# Mutating a minibinder against a bacterial endonuclease domain-containing protein

The target is a bacterial endonuclease domain-containing protein.

Target sequence: MADEFARRLRRDQTDAELLLWLHLRDRRLEGHKFRRQRPIGPYVADFVCIEAGLILELDGSQHIQNTGRDAQRDACLISLGYRVLRFRDNDVLMNLDGVKEAIAAALRAAIEPSPA

Starting binder: MSRAERLRRTIRGFRRPARSNPRALRAYGRHLVRVAESAEDEEILRVVAEFALELLEDIRGDPRLRRIFRRQLRKLRRILRRRGAEELLERAGR

The predicted pose of the binder on its target:
Amino acid sequence: MADEFARRLRRDQTDAELLLWLHLRDRRLEGHKFRRQRPIGPYVADFVCIEAGLILELDGSQHIQNTGRDAQRDACLISLGYRVLRFRDNDVLMNLDGVKEAIAAALRAAIEPSPA
Amino acid sequence: MSRAERLRRTIRGFRRPARSNPRALRAYGRHLVRVAESAEDEEILRVVAEFALELLEDIRGDPRLRRIFRRQLRKLRRILRRRGAEELLERAGR
Repeated sequence: MADEFARRLRRDQTDAELLLWLHLRDRRLEGHKFRRQRPIGPYVADFVCIEAGLILELDGSQHIQNTGRDAQRDACLISLGYRVLRFRDNDVLMNLDGVKEAIAAALRAAIEPSPA
Repeated sequence: MSRAERLRRTIRGFRRPARSNPRALRAYGRHLVRVAESAEDEEILRVVAEFALELLEDIRGDPRLRRIFRRQLRKLRRILRRRGAEELLERAGR
């Protein structure tokens, strides 16, 4: 029972990562270049658009156990100039368009310069 | 937008890669099974069955992809049978 649940969670994480990458690769999301599994500081980003300073992280259902480490990770990445967006695997698997729209909105906000 | 419509769009987003990529096809098949397992109503099951049949038609010319998808389709058929909806995949003459 527990093994079966854990195995399903790992497959969901793999599937969600693949699904999102299929829509990010080759500049498919509004022409932006994403890379996956890219080292940034002491962490490995699930996806990153370096041009826009945007990191995307896919979290499984266990992210609650690591809330403090997520905050430390995010603070570090922010200090390196990145904005971090987090999505649950289920959001990607069940509402891909919503995830893509959130990413697109973040990219637009990052590319447009602030007033001087 | 309804949950069924959001789901249609998400499934449709997988369909194009699944037509030519064994890894994507396997993930797409797992996704259809996952949706069927958690479906709250028959409309969702109908959406899943519709896309399974469409994908089967898309890949009919690729023996490797057909073999991969047959395995996924067997899983989906078992799920639909448990839900009393197996007929959504077994249209006569097809």

Every structure here is predicted, and every binding outcome is computed from those structures rather than measured.

## Around the target's Asp15 and Leu19

The first variant changes the binder's arginine 9 to asparagine, phenylalanine 14 to tyrosine and alanine 27 to glutamine. The old residues rest against the target's Asp97, Leu19 and Asp15, respectively. Together, the mutations decrease predicted affinity. The variant has no reliable modelled pose, so its contacts cannot explain why, and the starting design remains the parent.

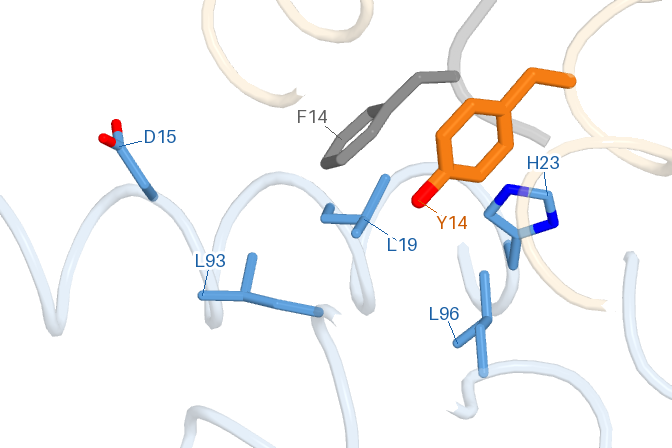
Phenylalanine 14 to tyrosine near the target's Leu19 and His23, with the old side chain gray, the new one orange and target residues blue. Only one of the repeated predictions is pictured each time, with dashes for its possible hydrogen bonds; the discussion ignores those that don't recur across predictions.

Phenylalanine 14 to tyrosine returns with arginine 23 to isoleucine and arginine 30 to phenylalanine. Arg23 grazes the target's Leu18, while Arg30 forms a salt bridge with its Asp15 and lies against its like-charged Arg11. With these applied, predicted binding is reduced. The pose is again uncertain, but losing the salt bridge is a plausible cost.

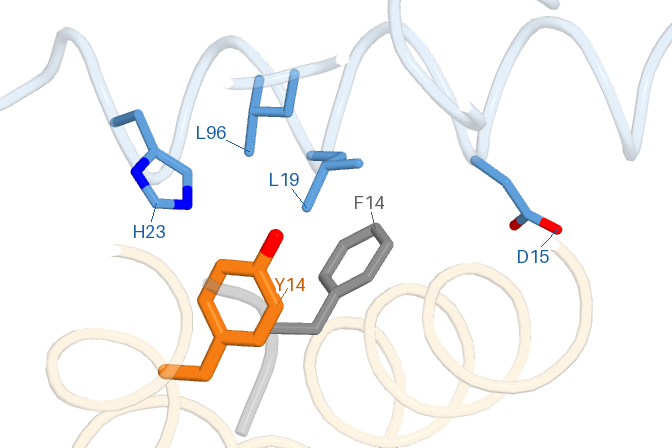
Phenylalanine 14 to tyrosine, with the target's Asp15, Leu19, His23 and Leu96.

Next come proline 17 to glycine, alanine 24 to methionine and arginine 34 to valine. Pro17 sits on the target's Leu22, Ala24 brushes its Leu18 and Leu22, and Arg34 pairs with its Asp12 and Asp15 while touching Leu93. The binder's hold is expected to loosen. No dependable pose emerges, though valine's lack of charge may matter beside these aspartates.

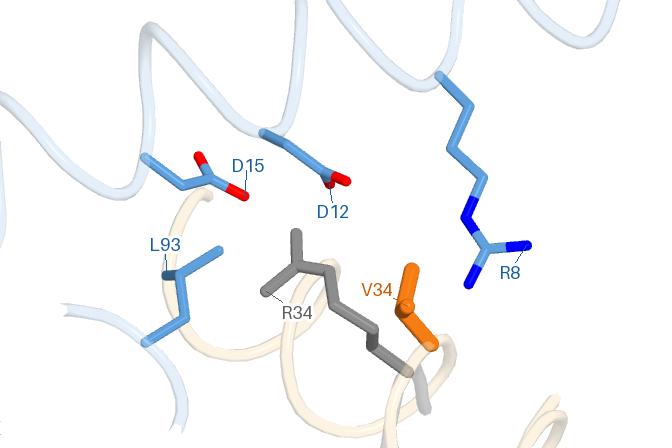
Arginine 34 to valine, overlaid on the parent's pose near the target's Asp12, Asp15 and Leu93.

Arginine 9 to asparagine now joins phenylalanine 14 to glutamine and arginine 23 to alanine, at positions touching the target's Asp97, Leu19 and, lightly, Leu18. Computed affinity decreases, and the binder's placement is unclear. Polar glutamine may be a poor substitute for a ring against leucine.

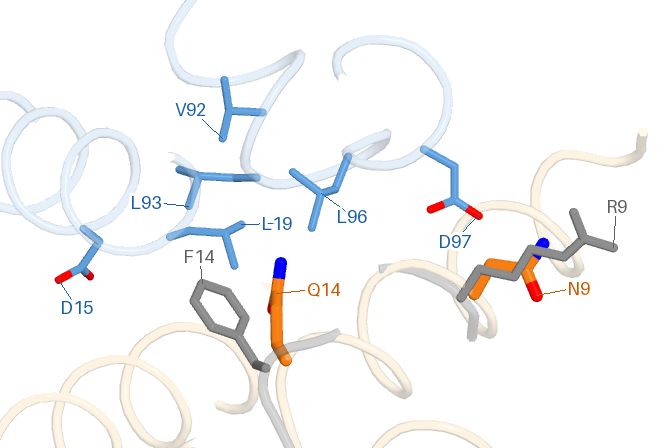
Phenylalanine 14 to glutamine and arginine 9 to asparagine, overlaid on the parent's pose near the target's Leu19 and Asp97.

## Around the target's Leu93 and Met94

This variant changes arginine 9 to alanine, arginine 30 to lysine and histidine 31 to arginine. The arginines meet the target's Asp97 and Asp15, and His31 lies on its Leu93, hydrogen-bonding to that residue's backbone. Predicted binding is reduced. The pose is unresolved, but a long, charged side chain may fit badly against the target's Leu93.

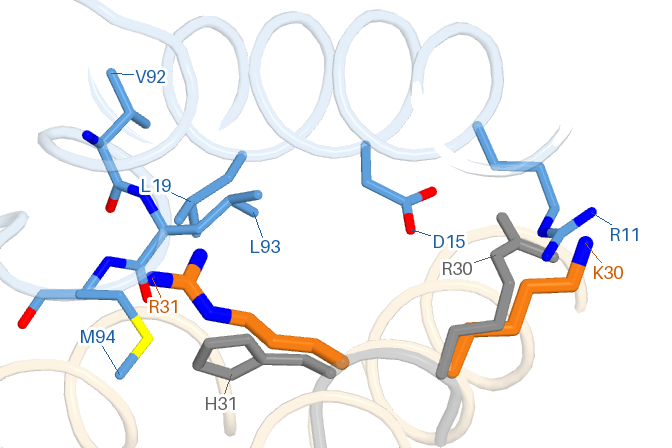
Histidine 31 to arginine and arginine 30 to lysine, overlaid on the parent's pose near the target's Asp15 and Leu93.

Phenylalanine 14 to leucine comes with arginine 23 to methionine and arginine 34 to alanine. The old residues touch the target's Leu19, its Leu18 (faintly), and its Asp12, Asp15 and Leu93, respectively. The modelled hold loosens, with no trustworthy pose. Losing either the ring or the salt bridges could be responsible.

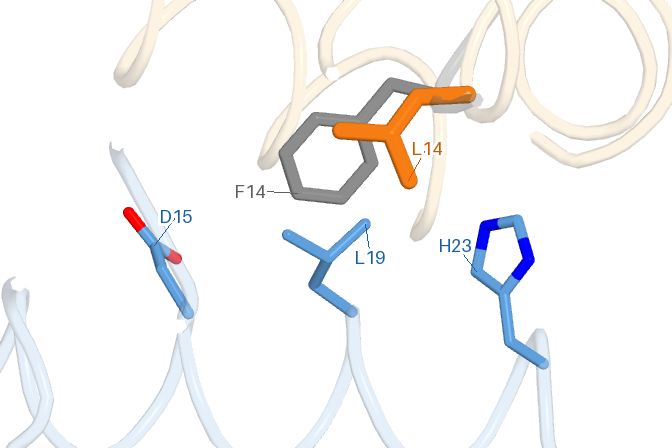
Phenylalanine 14 to leucine, overlaid on the parent's pose beside the target's Asp15, Leu19 and His23.

The next mutations are leucine 7 to phenylalanine, arginine 30 to tyrosine and glutamate 37 to alanine. Leu7 skims the target's Met94, Arg30 pairs with its Asp15, and Glu37 has no lasting contact. These changes decrease predicted affinity. The pose is uncertain, though once again an uncharged ring replaces a salt-bridging arginine.

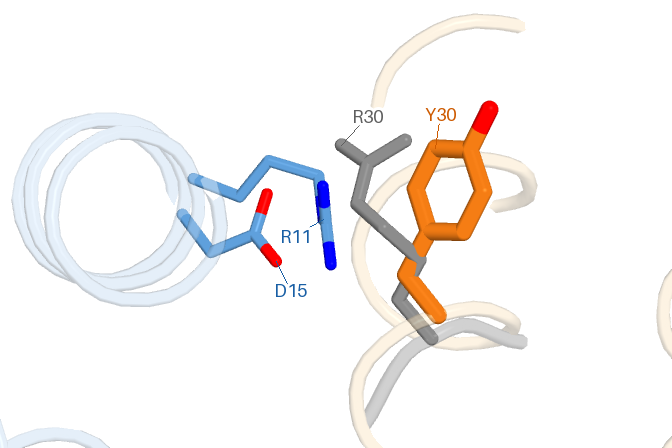
Arginine 30 to tyrosine, overlaid on the parent's pose by the target's Arg11 and Asp15.

Arginine 6 to lysine is combined with alanine 24 to glycine and valine 35 to tyrosine. Arg6 grazes the target's Met94 and Asn95, Ala24 brushes its Leu18 and Leu22, and Val35 rests on its Met94. Binding is expected to be reduced. Without a credible pose, crowding by tyrosine and a glycine-weakened helix are only guesses. The starting design is still the parent.

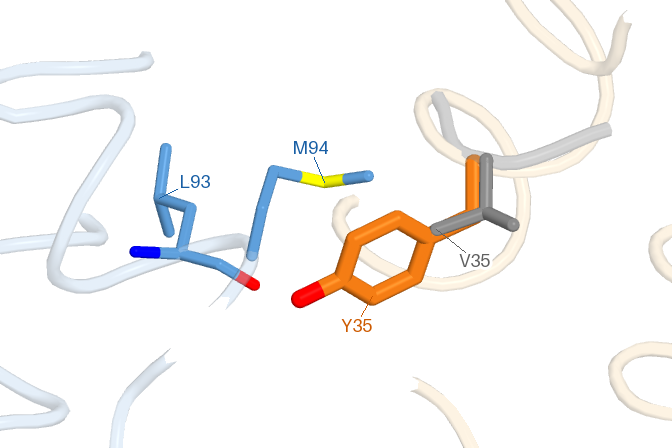
Valine 35 to tyrosine, overlaid on the parent's pose by the target's Leu93 and Met94.

## Helix 1 beside the target's Leu22 and His23

Isoleucine 11 to leucine and arginine 91 to glycine accompany phenylalanine 14 to tyrosine. Of the old residues, only Phe14 steadily touches the target, at Leu19. The predicted hold tightens, and this variant becomes the parent.

Tyr14 lies against the target's Leu19, His23 and Leu96 and hydrogen-bonds to its Val92 backbone, while Leu11 and Gly91 make no steady contact. The binder's Thr10 gains a bond to the target's Asn95 backbone, although Arg34 and Val35 lose their packing on the target's Leu93 and Met94. Tyrosine plausibly suits this spot because its ring covers nonpolar surface while its hydroxyl finds a partner. It also appears in two variants that fare worse, so its companions evidently matter.

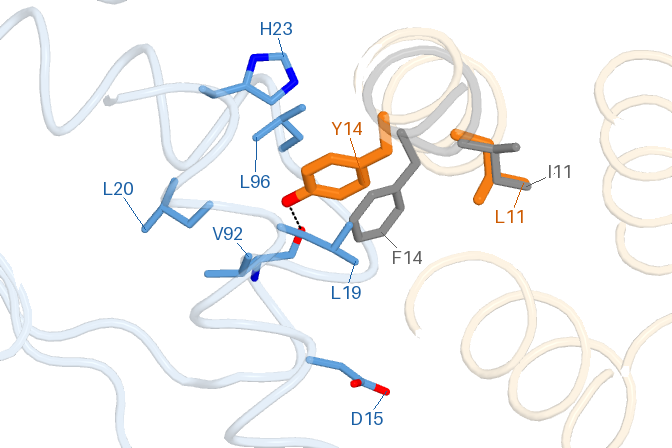
Phenylalanine 14 to tyrosine and isoleucine 11 to leucine, near the target's Leu19, His23, Val92 and Leu96.

The new parent receives arginine 3 to glutamate and proline 17 to aspartate. Arg3 just reaches the target's Met94, and Pro17 sits on its Leu22. The pair increases computed affinity and is carried forward. Glu3 keeps the light touch, while Asp17 stays on the target's Leu22 and adds a salt bridge to its Arg28. That charge pairing may help, though neither mutation is tested alone.

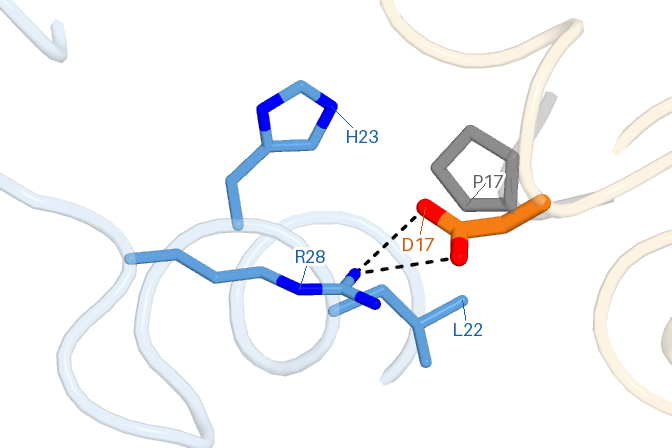
Proline 17 to aspartate, with the target's Leu22, His23 and Arg28.

Aspartate 17 to serine follows, with glutamate 37 to alanine. Asp17 touches the target's Leu22 and Arg28, and Glu37 now grazes its Arg8. Predicted binding is greatly reduced, so the parent stays. Ser17 keeps only the leucine contact, Ala37 makes none, and the binder's Arg34 lets go of the target's Asp15. Removing two negative charges near target arginines may contribute.

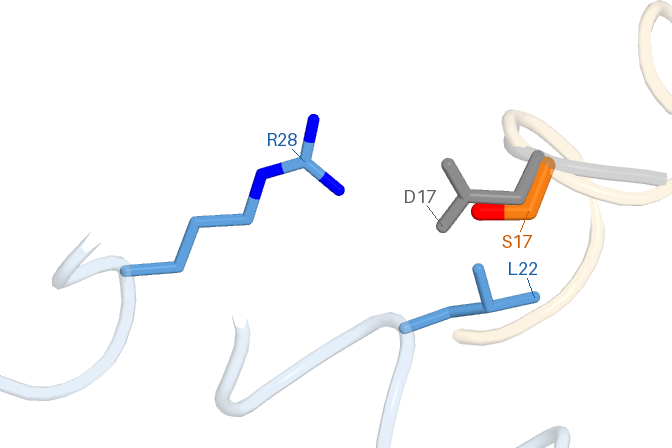
Aspartate 17 to serine, beside the target's Leu22 and Arg28.

## Along the target's Val92 to Asp97

Here the mutations are arginine 6 to glutamine, glycine 13 to arginine and glutamate 37 to aspartate. Arg6 lies on the target's Asn95, the Gly13 backbone hydrogen-bonds to its His23, and Glu37 brushes its Arg8. The modelled hold loosens sharply.

Arg13 keeps the backbone bond, touches the target's His23 and Leu96, and pairs with its Asp97, but also approaches its positive Lys100. Gln6 makes only faint contact and Asp37 none. The bonds from the binder's Thr10 and Arg34 to the target's Asn95 and Asp15, respectively, disappear. The bulky arginine may disturb more than its salt bridge repays.

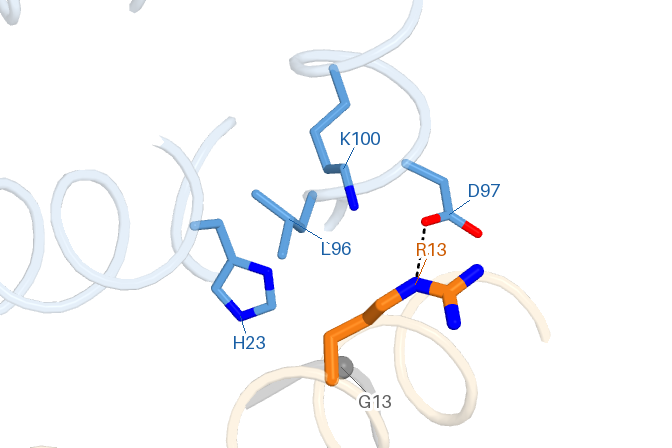
Glycine 13 to arginine, with the target's His23, Leu96, Asp97 and Lys100.

Leucine 7 to isoleucine is tried with arginine 9 to lysine and tyrosine 14 to aspartate. In this parent, Leu7 rests on the target's Met94, Arg9 pairs with its Asp97, and Tyr14 spans its Leu19, His23, Val92 and Leu96. Predicted affinity decreases steeply, and no reliable pose remains. Placing a short, charged side chain among leucines is a likely penalty.

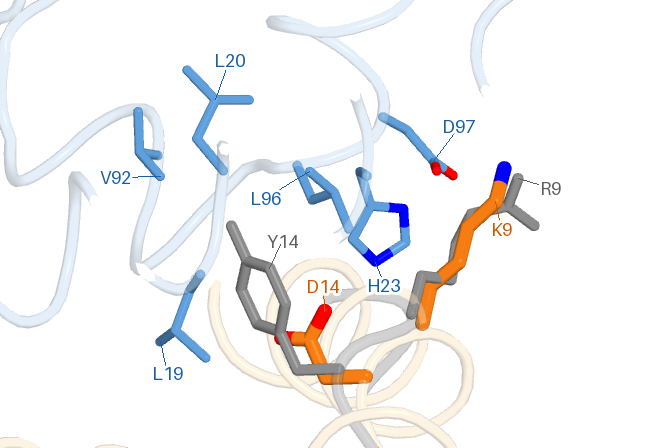
Tyrosine 14 to aspartate and arginine 9 to lysine, overlaid on the parent's pose near the target's Leu19, Leu96 and Asp97.

Another variant changes leucine 7 to arginine, glycine 13 to alanine and asparagine 21 to glutamate. These positions meet the target's Met94, His23 and, marginally, Leu22. Binding is expected to be greatly reduced. The pose cannot be trusted, but arginine may suit the methionine less well than leucine does.

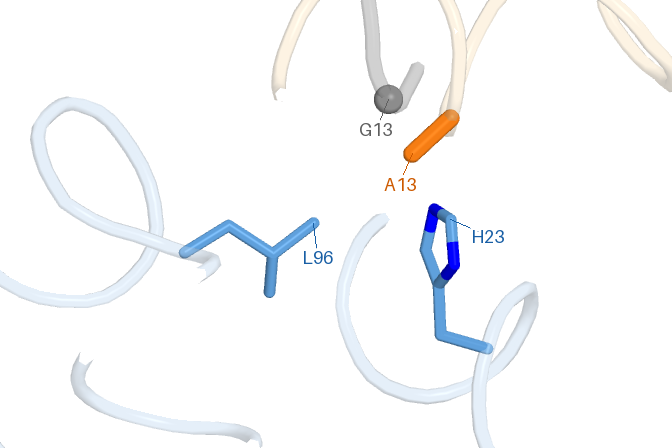
Glycine 13 to alanine, by the target's His23 and Leu96.

Glycine 13 to serine comes with histidine 31 to alanine and glutamate 37 to alanine. Gly13 bonds to the target's His23, His31 touches its Leu93 and bonds to that backbone, and Glu37 grazes its Arg8. The predicted hold tightens, making this the parent.

Ser13 only brushes the target's His23 and Leu96, Ala31 keeps the packing without the hydrogen bond, and Ala37 touches nothing. The binder's Leu7 gains a backbone-to-backbone bond with the target's Met94, Tyr14 settles against the target's Val92, and Arg34 switches from the target's Asp15 to its Asp89. The smaller residue at 31 may allow a closer fit along this stretch. The binder's Asp17 also loses its salt bridge, so that pairing seems dispensable here.

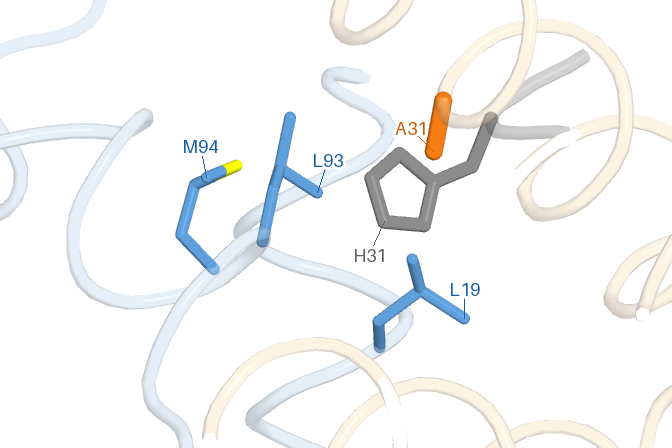
Histidine 31 to alanine, with the target's Leu19, Leu93 and Met94.

Threonine 10 to glutamine joins tyrosine 14 to asparagine and arginine 34 to lysine. Thr10 bonds to the target's backbone at Met94, Asn95 and Leu96, Tyr14 fills the patch around its Leu19, and Arg34 pairs with its Asp89. These mutations sharply decrease computed affinity, and the parent is kept.

The pose shifts: Gln10 bonds to the target's Leu96 and Asp97 backbone, Asn14 scarcely touches anything, and Lys34 turns to the target's Asp12. The binder's Glu3, Arg6 and Leu7 lose contacts with the target's Met94 and Asn95, suggesting that helix 1 has slipped.

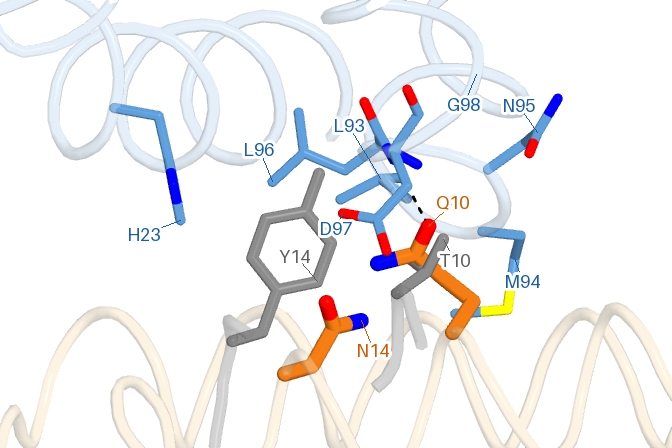
Threonine 10 to glutamine and tyrosine 14 to asparagine, along the target's Leu93 to Gly98.

## The interface as a whole

The best design carries Glu3, Leu11, Ser13, Tyr14, Asp17, Ala31, Ala37 and Gly91. It is predicted to bind far better than the starting design, with a confidently modelled interface.

Final binder: MSEAERLRRTLRSYRRDARSNPRALRAYGRALVRVAASAEDEEILRVVAEFALELLEDIRGDPRLRRIFRRQLRKLRRILRRRGAEELLEGAGR

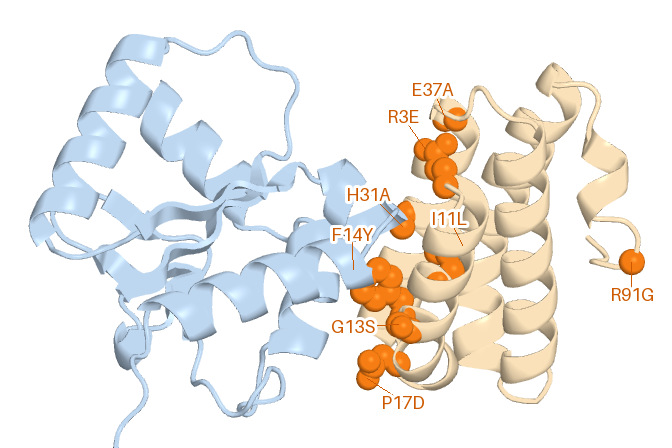
The final complex, with the target pale blue, the binder pale orange and side chains that differ from the start as orange spheres.

The predictions favor a binder that follows the target's Val92 to Leu96 closely. Tyrosine at binder position 14 supplies both nonpolar packing and a backbone hydrogen bond, and Thr10 bonds to the neighboring target backbone. Nonpolar Leu7 and Val35 cover the target's Met94, while a small residue at 31 fits against its Leu93. Around this core, binder arginines at 9, 30 and 34 pair with the target's Asp97, Asp15 and Asp89, and aspartate at 17 lies on its Leu22.

The predictions disfavor variants with nonaromatic residues at 14, arginine at 7, 13 or 31, or replacements for the three paired arginines, even lysine. Because every variant combines mutations, each of these preferences is an inference.